Designing a minibinder against a YlbF family regulator

A helical protein surface that mixes greasy and charged side chains poses two chemical problems at once. A binder has to cover the nonpolar groups closely enough to exclude water, and it has to compensate any charged or polar group that loses water along the way. The site considered here, on a YlbF family regulator from Chloroflexota, is of this kind, with methionines and aromatic rings lying among acids, arginines and asparagines. All the structures and binding effects that follow are predicted by computation, and none has been measured.

The target sequence is: MSNEQSTYRVGVAINSAVGDHAQVNNYFSAQAAGQDKAVAELRRLFEEVNERLAALDPADREMITPAVAQTTQAVAEIQQGDESEAKQSFLETRLKNLYNMAPDIGQVIITTLANPIAGVALTIQKIAQKAKSEVGLG

The starting design, a minibinder of 63 residues, is: MNFEYPEGITEEERLEAERYAYEMYKIFDKDNKKHEGPYTEEESEKLIKFWVRKKQRELLAAR

Co-folded model of the target and the binder:
């Protein structure tokens, strides 16, 4: 149904946004109007994250870029259906660890994922909301 | 392991940054072992150095 296609399209957008990815085309049909907003929000998120990564000193970028990639990979896996307790715990820990490493990048990711406008799975939204509360973002 | 310290940082600030870095490393290592396996020696060194640099910047900014 449309939720399954929407979940796939959001998962594809997440996977394609960080680093060198496979030839994943994230041009989704305009017929998914709610999905257009979600894809646009996630694209804006990753454009901002990539801009912030590019502004880091090289040594910091070397450490923070993989942390971002691991976090986004966990989001994508949950979005595509892997909602195991282990994967949820991993995402929560990775969001908090990323915030500790790079608060500005972590804040942008956490707040965007916690907002329903991003259209990620409810499980991801709840995990991001918990991480937001625990790191003191509200 | 050899750390680089900014000019003017005191010995107490160096030790504080190192203690902080090893505490943060323990947290990250525990999580990584649970999900990805243990850090390599090179990954560990880079991570510890990252935390030392971050704490140094915070200590200097707090003066």
């Amino acid at each position: 149904m449309s939720n399954e296609q929407s979940t796939y399209r959001v998962g594809v957008a997440i996977n394609s946004a960080v680093g060198d990815h496979a030839q994943v085309n994230n041009y989704f049909s305009a017929q998914a109007a709610g999905q257009d907003k979600a894809v646009a929000e996630l694209r804006r998120l990753f454009e901002e994250v990539n801009e912030r990564l590019a502004a880091l000193d090289p040594a910091d970028r070397e450490m923070i870029t993989p942390a971002v990639a691991q976090t986004t990979q966990a989001v994508a896996e949950i979005q595509q259906g892997d909602e195991s307790e282990a994967k949820q715990s991993f995402l929560e820990t990775r969001l908090k660890n990323l915030y500790n490493m790079a608060p500005d990048i972590g804040q942008v990711i956490i707040t965007t994922l916690a907002n329903p406008i991003a259209g990620v799975a409810l499980t991801i939204q709840k995990i991001a909301q918990k991480a937001k509360s625990e790191v003191g973002l509200g | 392991m050899n750390f680089e310290y900014p000019e003017g940082i005191t010995e107490e600030e160096r030790l504080e940054a190192e203690r902080y870095a090893y505490e943060m490393y323990k947290i990250f290592d525990k999580d990584n072992k649970k999900h990805e396996g243990p850090y390599t020696e090179e990954e560990s060194e880079k991570l510890i150095k990252f935390w030392v640099r971050k704490k140094q910047r915070e200590l200097l900014a707090a003066r």

The binder meets the target with two helices. From the first, Phe28, Asp31, Asn32 and His35 face the stretch of target between Phe90 and Met101. From the second, Leu47, Phe50 and Trp51 cover a patch that includes the target's Met63, Ile64 and Met101, while Lys46, Arg53 and Arg57 pair with its Glu62 and Asp60. Every substitution is made in the binder, on the best design so far, and is judged against that design.

The first variant combines N32K and F50S. Asn32 donates or accepts a hydrogen bond at the target's Arg94, and Phe50 lies against its Asp60, Met63, Ile64 and Met101. In predicted binding, this variant is severely impaired, and it is set aside. The model cannot place it reliably, so no new contacts can be described. Serine is far too small to replace a buried ring, and lysine brings a positive charge toward an arginine, so either change could be responsible.

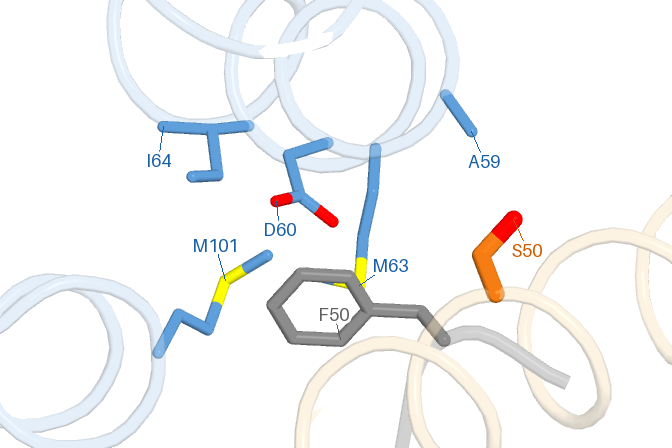
F50S near the target's Asp60, Met63, Ile64 and Met101, with the old side chain in gray, the new one in orange and the target's residues in blue. Throughout, dashed lines are the polar contacts of just the one model drawn; only those that persist from model to model count as bonds in the text.

Next come D31M and F50L. Asp31 rests on the target's Thr93 and forms a salt bridge with its Arg94, and Phe50 covers the methionine patch. On this prediction, the pair would make binding much weaker. Again no dependable pose emerges. Leucine is hydrophobic but lacks the broad face of a ring, and methionine cannot balance an arginine's charge, which leaves two plausible causes.

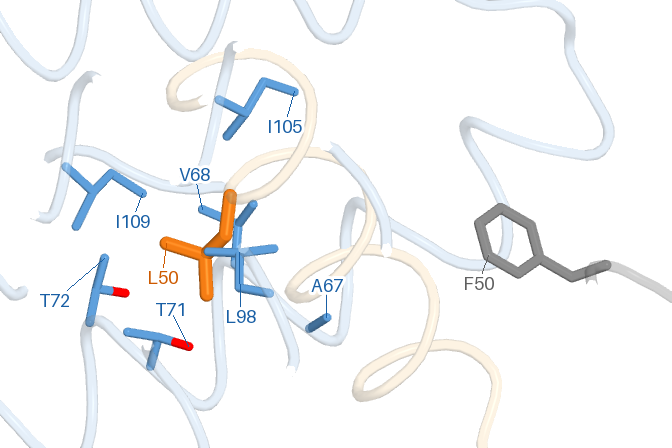
F50L, with the variant overlaid on the earlier design's pose, and target residues including Ala67, Val68, Leu98 and Ile105.

Another variant pairs K46N with F50M. Lys46 lies along the target's Glu62 and Met63 and forms a salt bridge with the glutamate, close to the patch under Phe50. With these substitutions, the modelled complex seems far more loosely bound, and its geometry is uncertain. Asparagine has neither the reach nor the charge of lysine. Three different replacements for Phe50 have now accompanied large losses, which suggests that the ring matters, although each came with a second change.

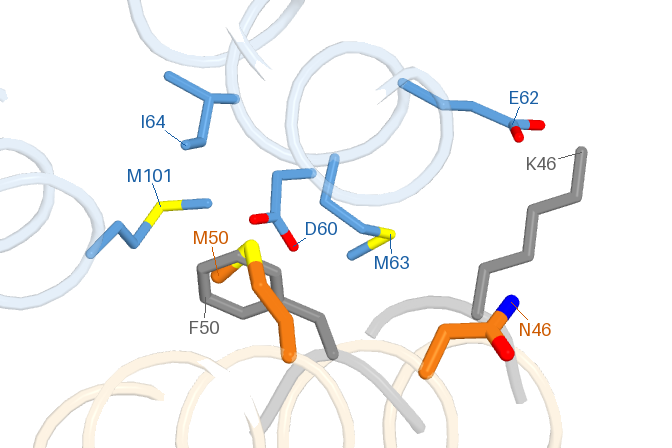
F50M and K46N with the target's Asp60, Glu62, Met63, Ile64 and Met101.

H35G and K46V alter one residue in each helix. His35 sits against the target's Phe90, and Lys46 is the partner of its Glu62. The predicted direction for binding is steeply downward, with no trustworthy placement of the binder. Glycine removes the side chain altogether and tends to loosen a helix, while valine gives up the salt bridge. Both may contribute.

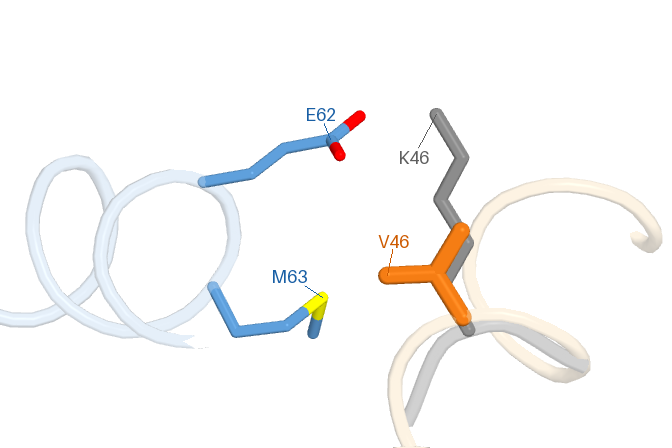
K46V, with the variant superimposed on the earlier pose, beside the target's Glu62 and Met63.

F28Y and R53K are both conservative substitutions. Phe28 contacts the target's Asn97 and Met101, and Arg53 pairs with its Asp60. The variant's predicted affinity trails that of the best design so far. Tyr28 keeps both contacts and adds a hydrogen bond to the backbone of Asn97, and Lys53 pairs with the target's Asp57 as well as Asp60. The contacts therefore do not explain the loss, a reminder that extra polar interactions need not improve a prediction.

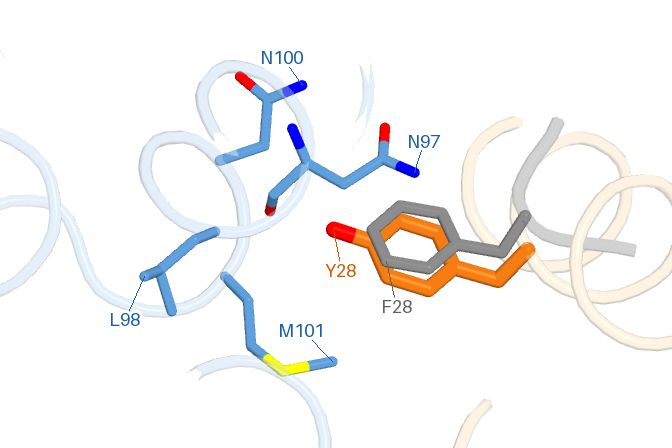
F28Y among the target's Asn97, Leu98, Asn100 and Met101.

L47V and R57M both fall in the second helix, where Leu47 touches the target's Met63 and Arg57 forms a salt bridge with its Asp60. This variant's computed binding is greatly impaired, and the model settles on no convincing complex. Valine is shorter than leucine and less suited to a helix, and methionine removes a charge partner, so the cause may be packing, charge or both.

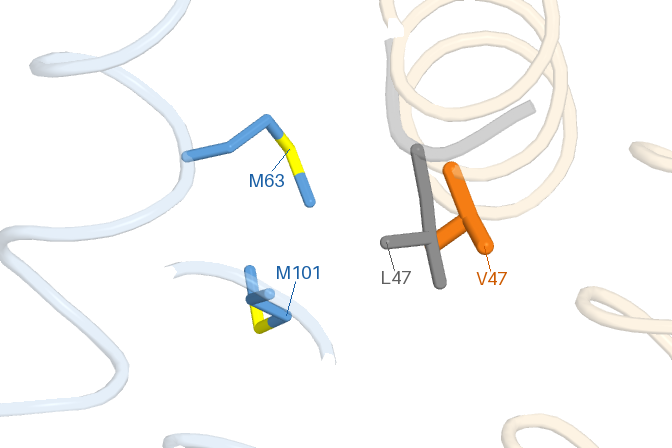
L47V with the target's Met63 and Met101.

R53V and R57N replace the two arginines that pair with the target's Asp60. By the prediction, they would weaken binding greatly. No reliable pose remains to inspect, but neither new residue is charged, so the likely problem is an aspartate at the edge of the interface with nothing to balance it.

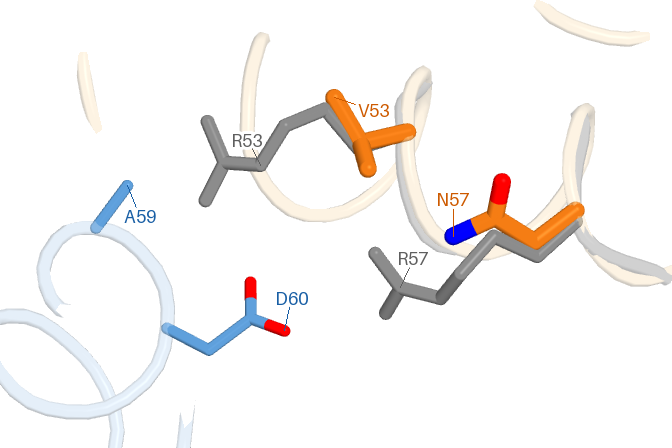
R53V and R57N, with the variant laid over the earlier pose, near the target's Ala59 and Asp60.

D31W is a single substitution of the aspartate that touches the target's Thr93 and pairs with its Arg94. With it, the predicted complex seems much more loosely bound and has no well-defined arrangement. Here the loss belongs to one position. Tryptophan removes the negative charge and adds considerable bulk, and this variant alone cannot tell those effects apart.

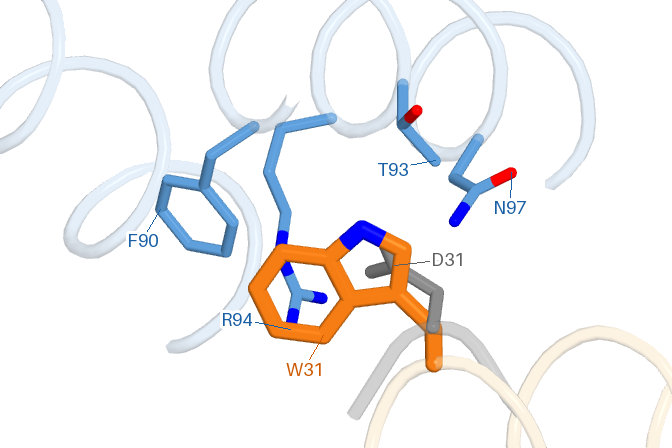
D31W, overlaid on the earlier pose, with the target's Phe90, Thr93, Arg94 and Asn97.

H35N comes together with K54L. His35 lies on the target's Phe90, whereas Lys54 only grazes its Asn100 and Met101. Predicted binding moves sharply upward, and this variant becomes the best design so far. Asn35 still touches Phe90 and Leu54 now sits against Met101, although Asp31 loses contact with Thr93. Putting a nonpolar side chain in place of a charged one beside a methionine is an attractive explanation, but the gain belongs to the pair.

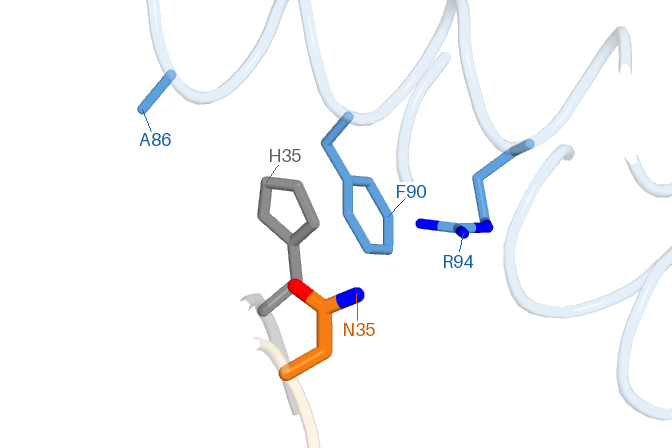
H35N with the target's Ala86, Phe90 and Arg94.

On this new background, M24K changes a methionine that rests against the target's Asn100. Its predicted affinity falls far short of that of the best design so far, and the binder's position becomes uncertain. Lysine is similar in length but ends in a charge that is costly to remove from water. That may disturb the interface or the binder's own packing.

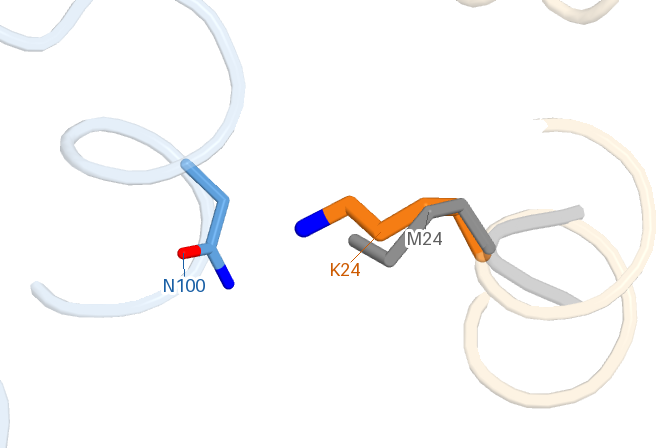
M24K, superimposed on the earlier pose, beside the target's Asn100.

F28Y returns, this time with N35S. Phe28 covers the target's Asn97 and Met101, and Asn35 touches its Phe90. In modelled binding, the variant is badly impaired. Tyr28 again keeps its packing and hydrogen bonds to the backbone of Asn97, while Ser35 hardly reaches Phe90. Poorer coverage of that ring may contribute. Tyr28 also appears in two losing variants, so its hydrogen bond may not repay the cost of partly burying a hydroxyl, though it is never tested alone.

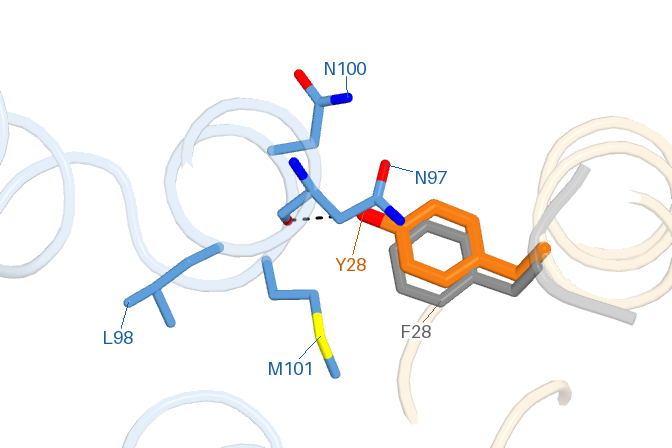
F28Y with the target's Asn97, Leu98, Asn100 and Met101.

D31I replaces the aspartate whose contact in this design is the salt bridge to the target's Arg94. On this prediction, binding would be far weaker, with no credible pose. Isoleucine is much smaller than tryptophan, so bulk alone is an unlikely explanation for both results. What methionine, tryptophan and isoleucine all lack is the carboxylate.

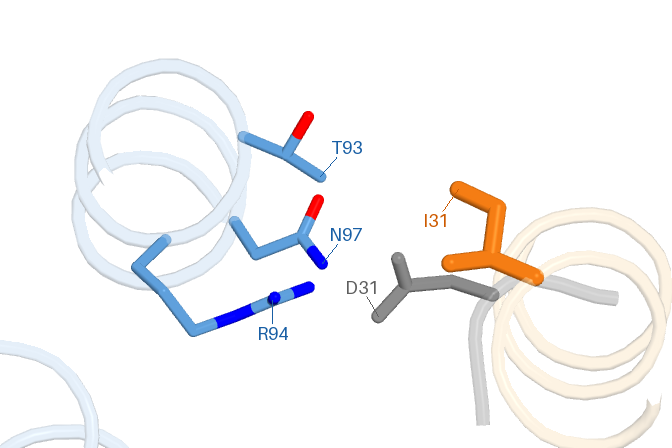
D31I, laid over the earlier pose, with the target's Thr93, Arg94 and Asn97.

The next variant carries P6Y and W51F. Pro6 is in a loop with no persistent contact with the target, and Trp51 lies against the target's Asn100 and Met101. The modelled complex seems more tightly bound, and both substitutions are carried forward. Tyr6 makes no lasting contact either, and Phe51 retains only Met101. Elsewhere Phe28 gains contact with Asn100 and Asp31 a hydrogen bond to Asn97, while Lys46 stops packing against Glu62. The smaller ring may let the first helix settle closer, but an indirect effect of Tyr6 cannot be excluded.

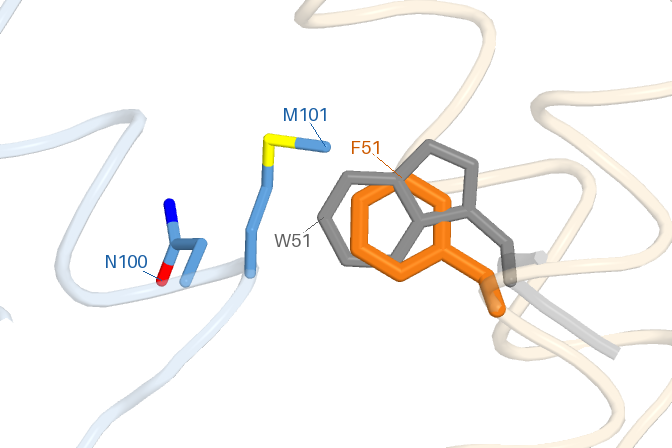
W51F with the target's Asn100 and Met101.

R53K is now tested alone, replacing one of the two arginines paired with the target's Asp60. The prediction shows essentially no movement in either direction, and Arg53 is kept. Lys53 has no stable contact with the target, so this salt bridge appears dispensable, perhaps because Arg57 is still available. The result also casts more suspicion on F28Y in their earlier pairing, although the background differs.

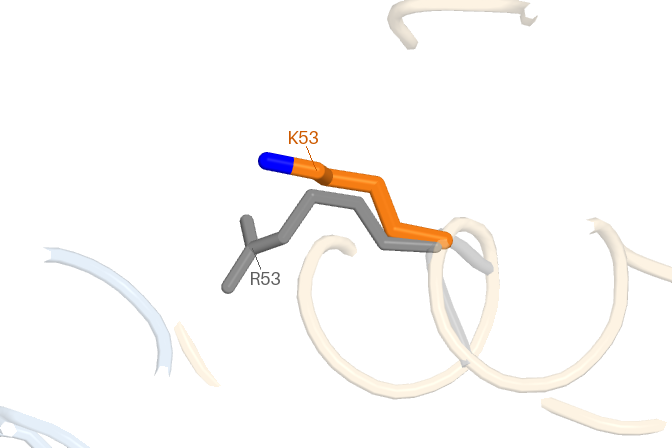
R53K, with the old binder overlaid on the new pose and no target residue near enough to be drawn.

E36F replaces a glutamate in the first helix that hydrogen bonds to the target's Gln70. The predicted affinity conferred by E36F exceeds that of the best design so far, and the substitution is retained. Phe36 lies against the target's Tyr8, Gln70, Phe90 and Arg94, and Lys46 regains its packing on Glu62. The ring probably fills a space lined by aromatic faces and the aliphatic parts of long side chains, which appears to be worth more than one hydrogen bond.

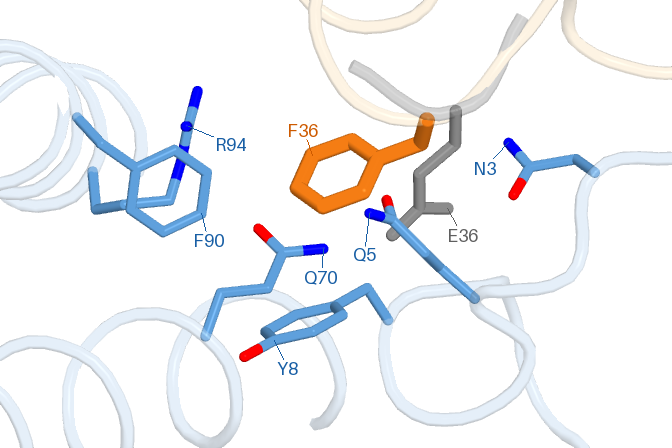
E36F, with the old binder overlaid on the new pose, among target residues including Tyr8, Gln70, Phe90 and Arg94.

D31M and F36K change neighboring parts of the interface. Asp31 at this stage contacts the target's Thr93, Arg94 and Asn97, and Phe36 sits among its Tyr8, Gln70, Phe90 and Arg94. The variant's predicted binding is heavily impaired. Met31 keeps only the contact with Thr93, and Lys36 just brushes Gln70. Arg94 thus loses both an acid and a ring, a likely reason for the drop, though the shares cannot be separated.

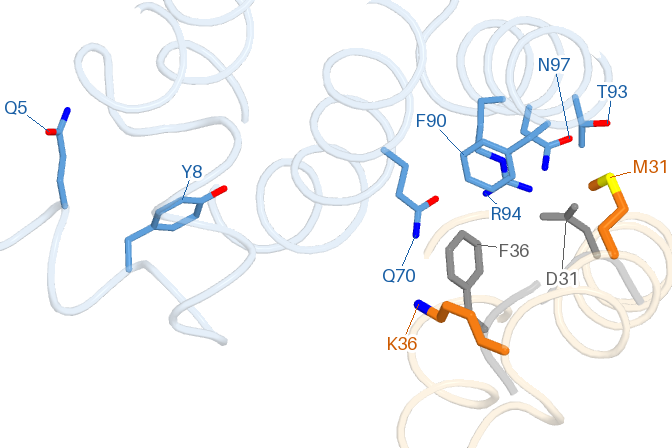
F36K and D31M with target residues including Tyr8, Gln70, Phe90, Thr93, Arg94 and Asn97.

N35D is paired with Y39L. Asn35 rests on the target's Phe90, and Tyr39, in a loop, makes glancing contact with its Arg9. On this prediction, binding would be weaker, so neither change is kept. Leu39 only skims Arg9 and Val10. Asp35 stays on Phe90 and forms a salt bridge with Arg94, and Asn32 gains hydrogen bonds to Arg94 and Asn97. However, Asp31 loses its bonds to both, and Lys46 its packing on Glu62. The new acid seems to compete with Asp31 for the arginine, though Y39L may also play a part.

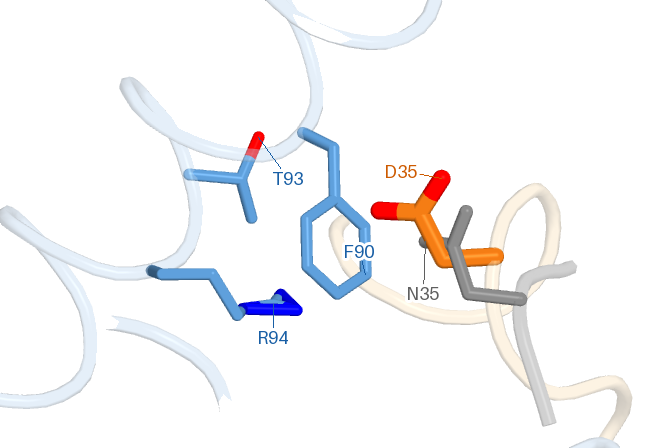
N35D with the target's Phe90, Thr93 and Arg94.

The best design overall is the E36F variant, which also carries P6Y, H35N, W51F and K54L. It is predicted to bind far better than the starting design, with a confidently modelled interface.

Its sequence is: MNFEYYEGITEEERLEAERYAYEMYKIFDKDNKKNFGPYTEEESEKLIKFFVRLKQRELLAAR

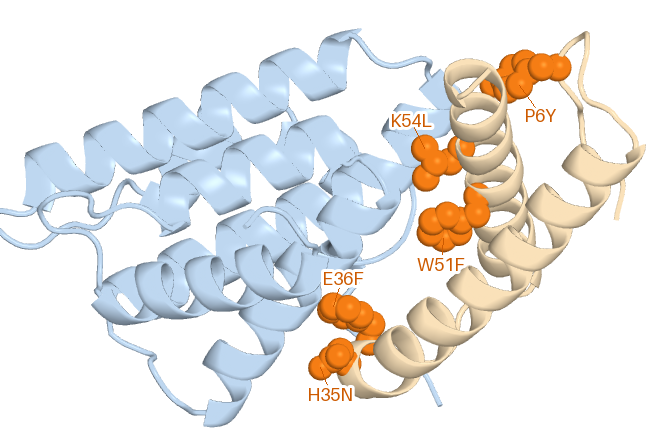
The whole final complex, with the target in pale blue, the binder in pale orange and the side chains that differ from the start as orange spheres.

For this target, the predictions favor two regions of nonpolar packing bordered by matched charges. The first covers the target's Met63, Ile64, Asn100 and Met101, using the binder's Met24, Phe28, Leu47, Phe50, Phe51 and Leu54. The second places an aromatic ring at binder position 36 among the target's Tyr8, Gln70, Phe90 and Arg94, with Asn35 also on Phe90. Aspartate at binder position 31 is the best supported polar choice, serving the target's Arg94 and Asn97. Around the rim, the binder's Glu43 meets Arg9, Lys46 meets Glu62, and Arg53 and Arg57 meet Asp60, with lysine tolerated at position 53.

The clearest things to avoid, according to single substitutions, are a hydrophobic residue at binder position 31 and lysine at position 24. Paired substitutions argue less firmly against giving up the ring at position 50, adding a hydroxyl at 28, shortening the side chains at 46 or 47, putting glycine, serine or a second acid at 35, and removing both positive charges near the target's Asp60.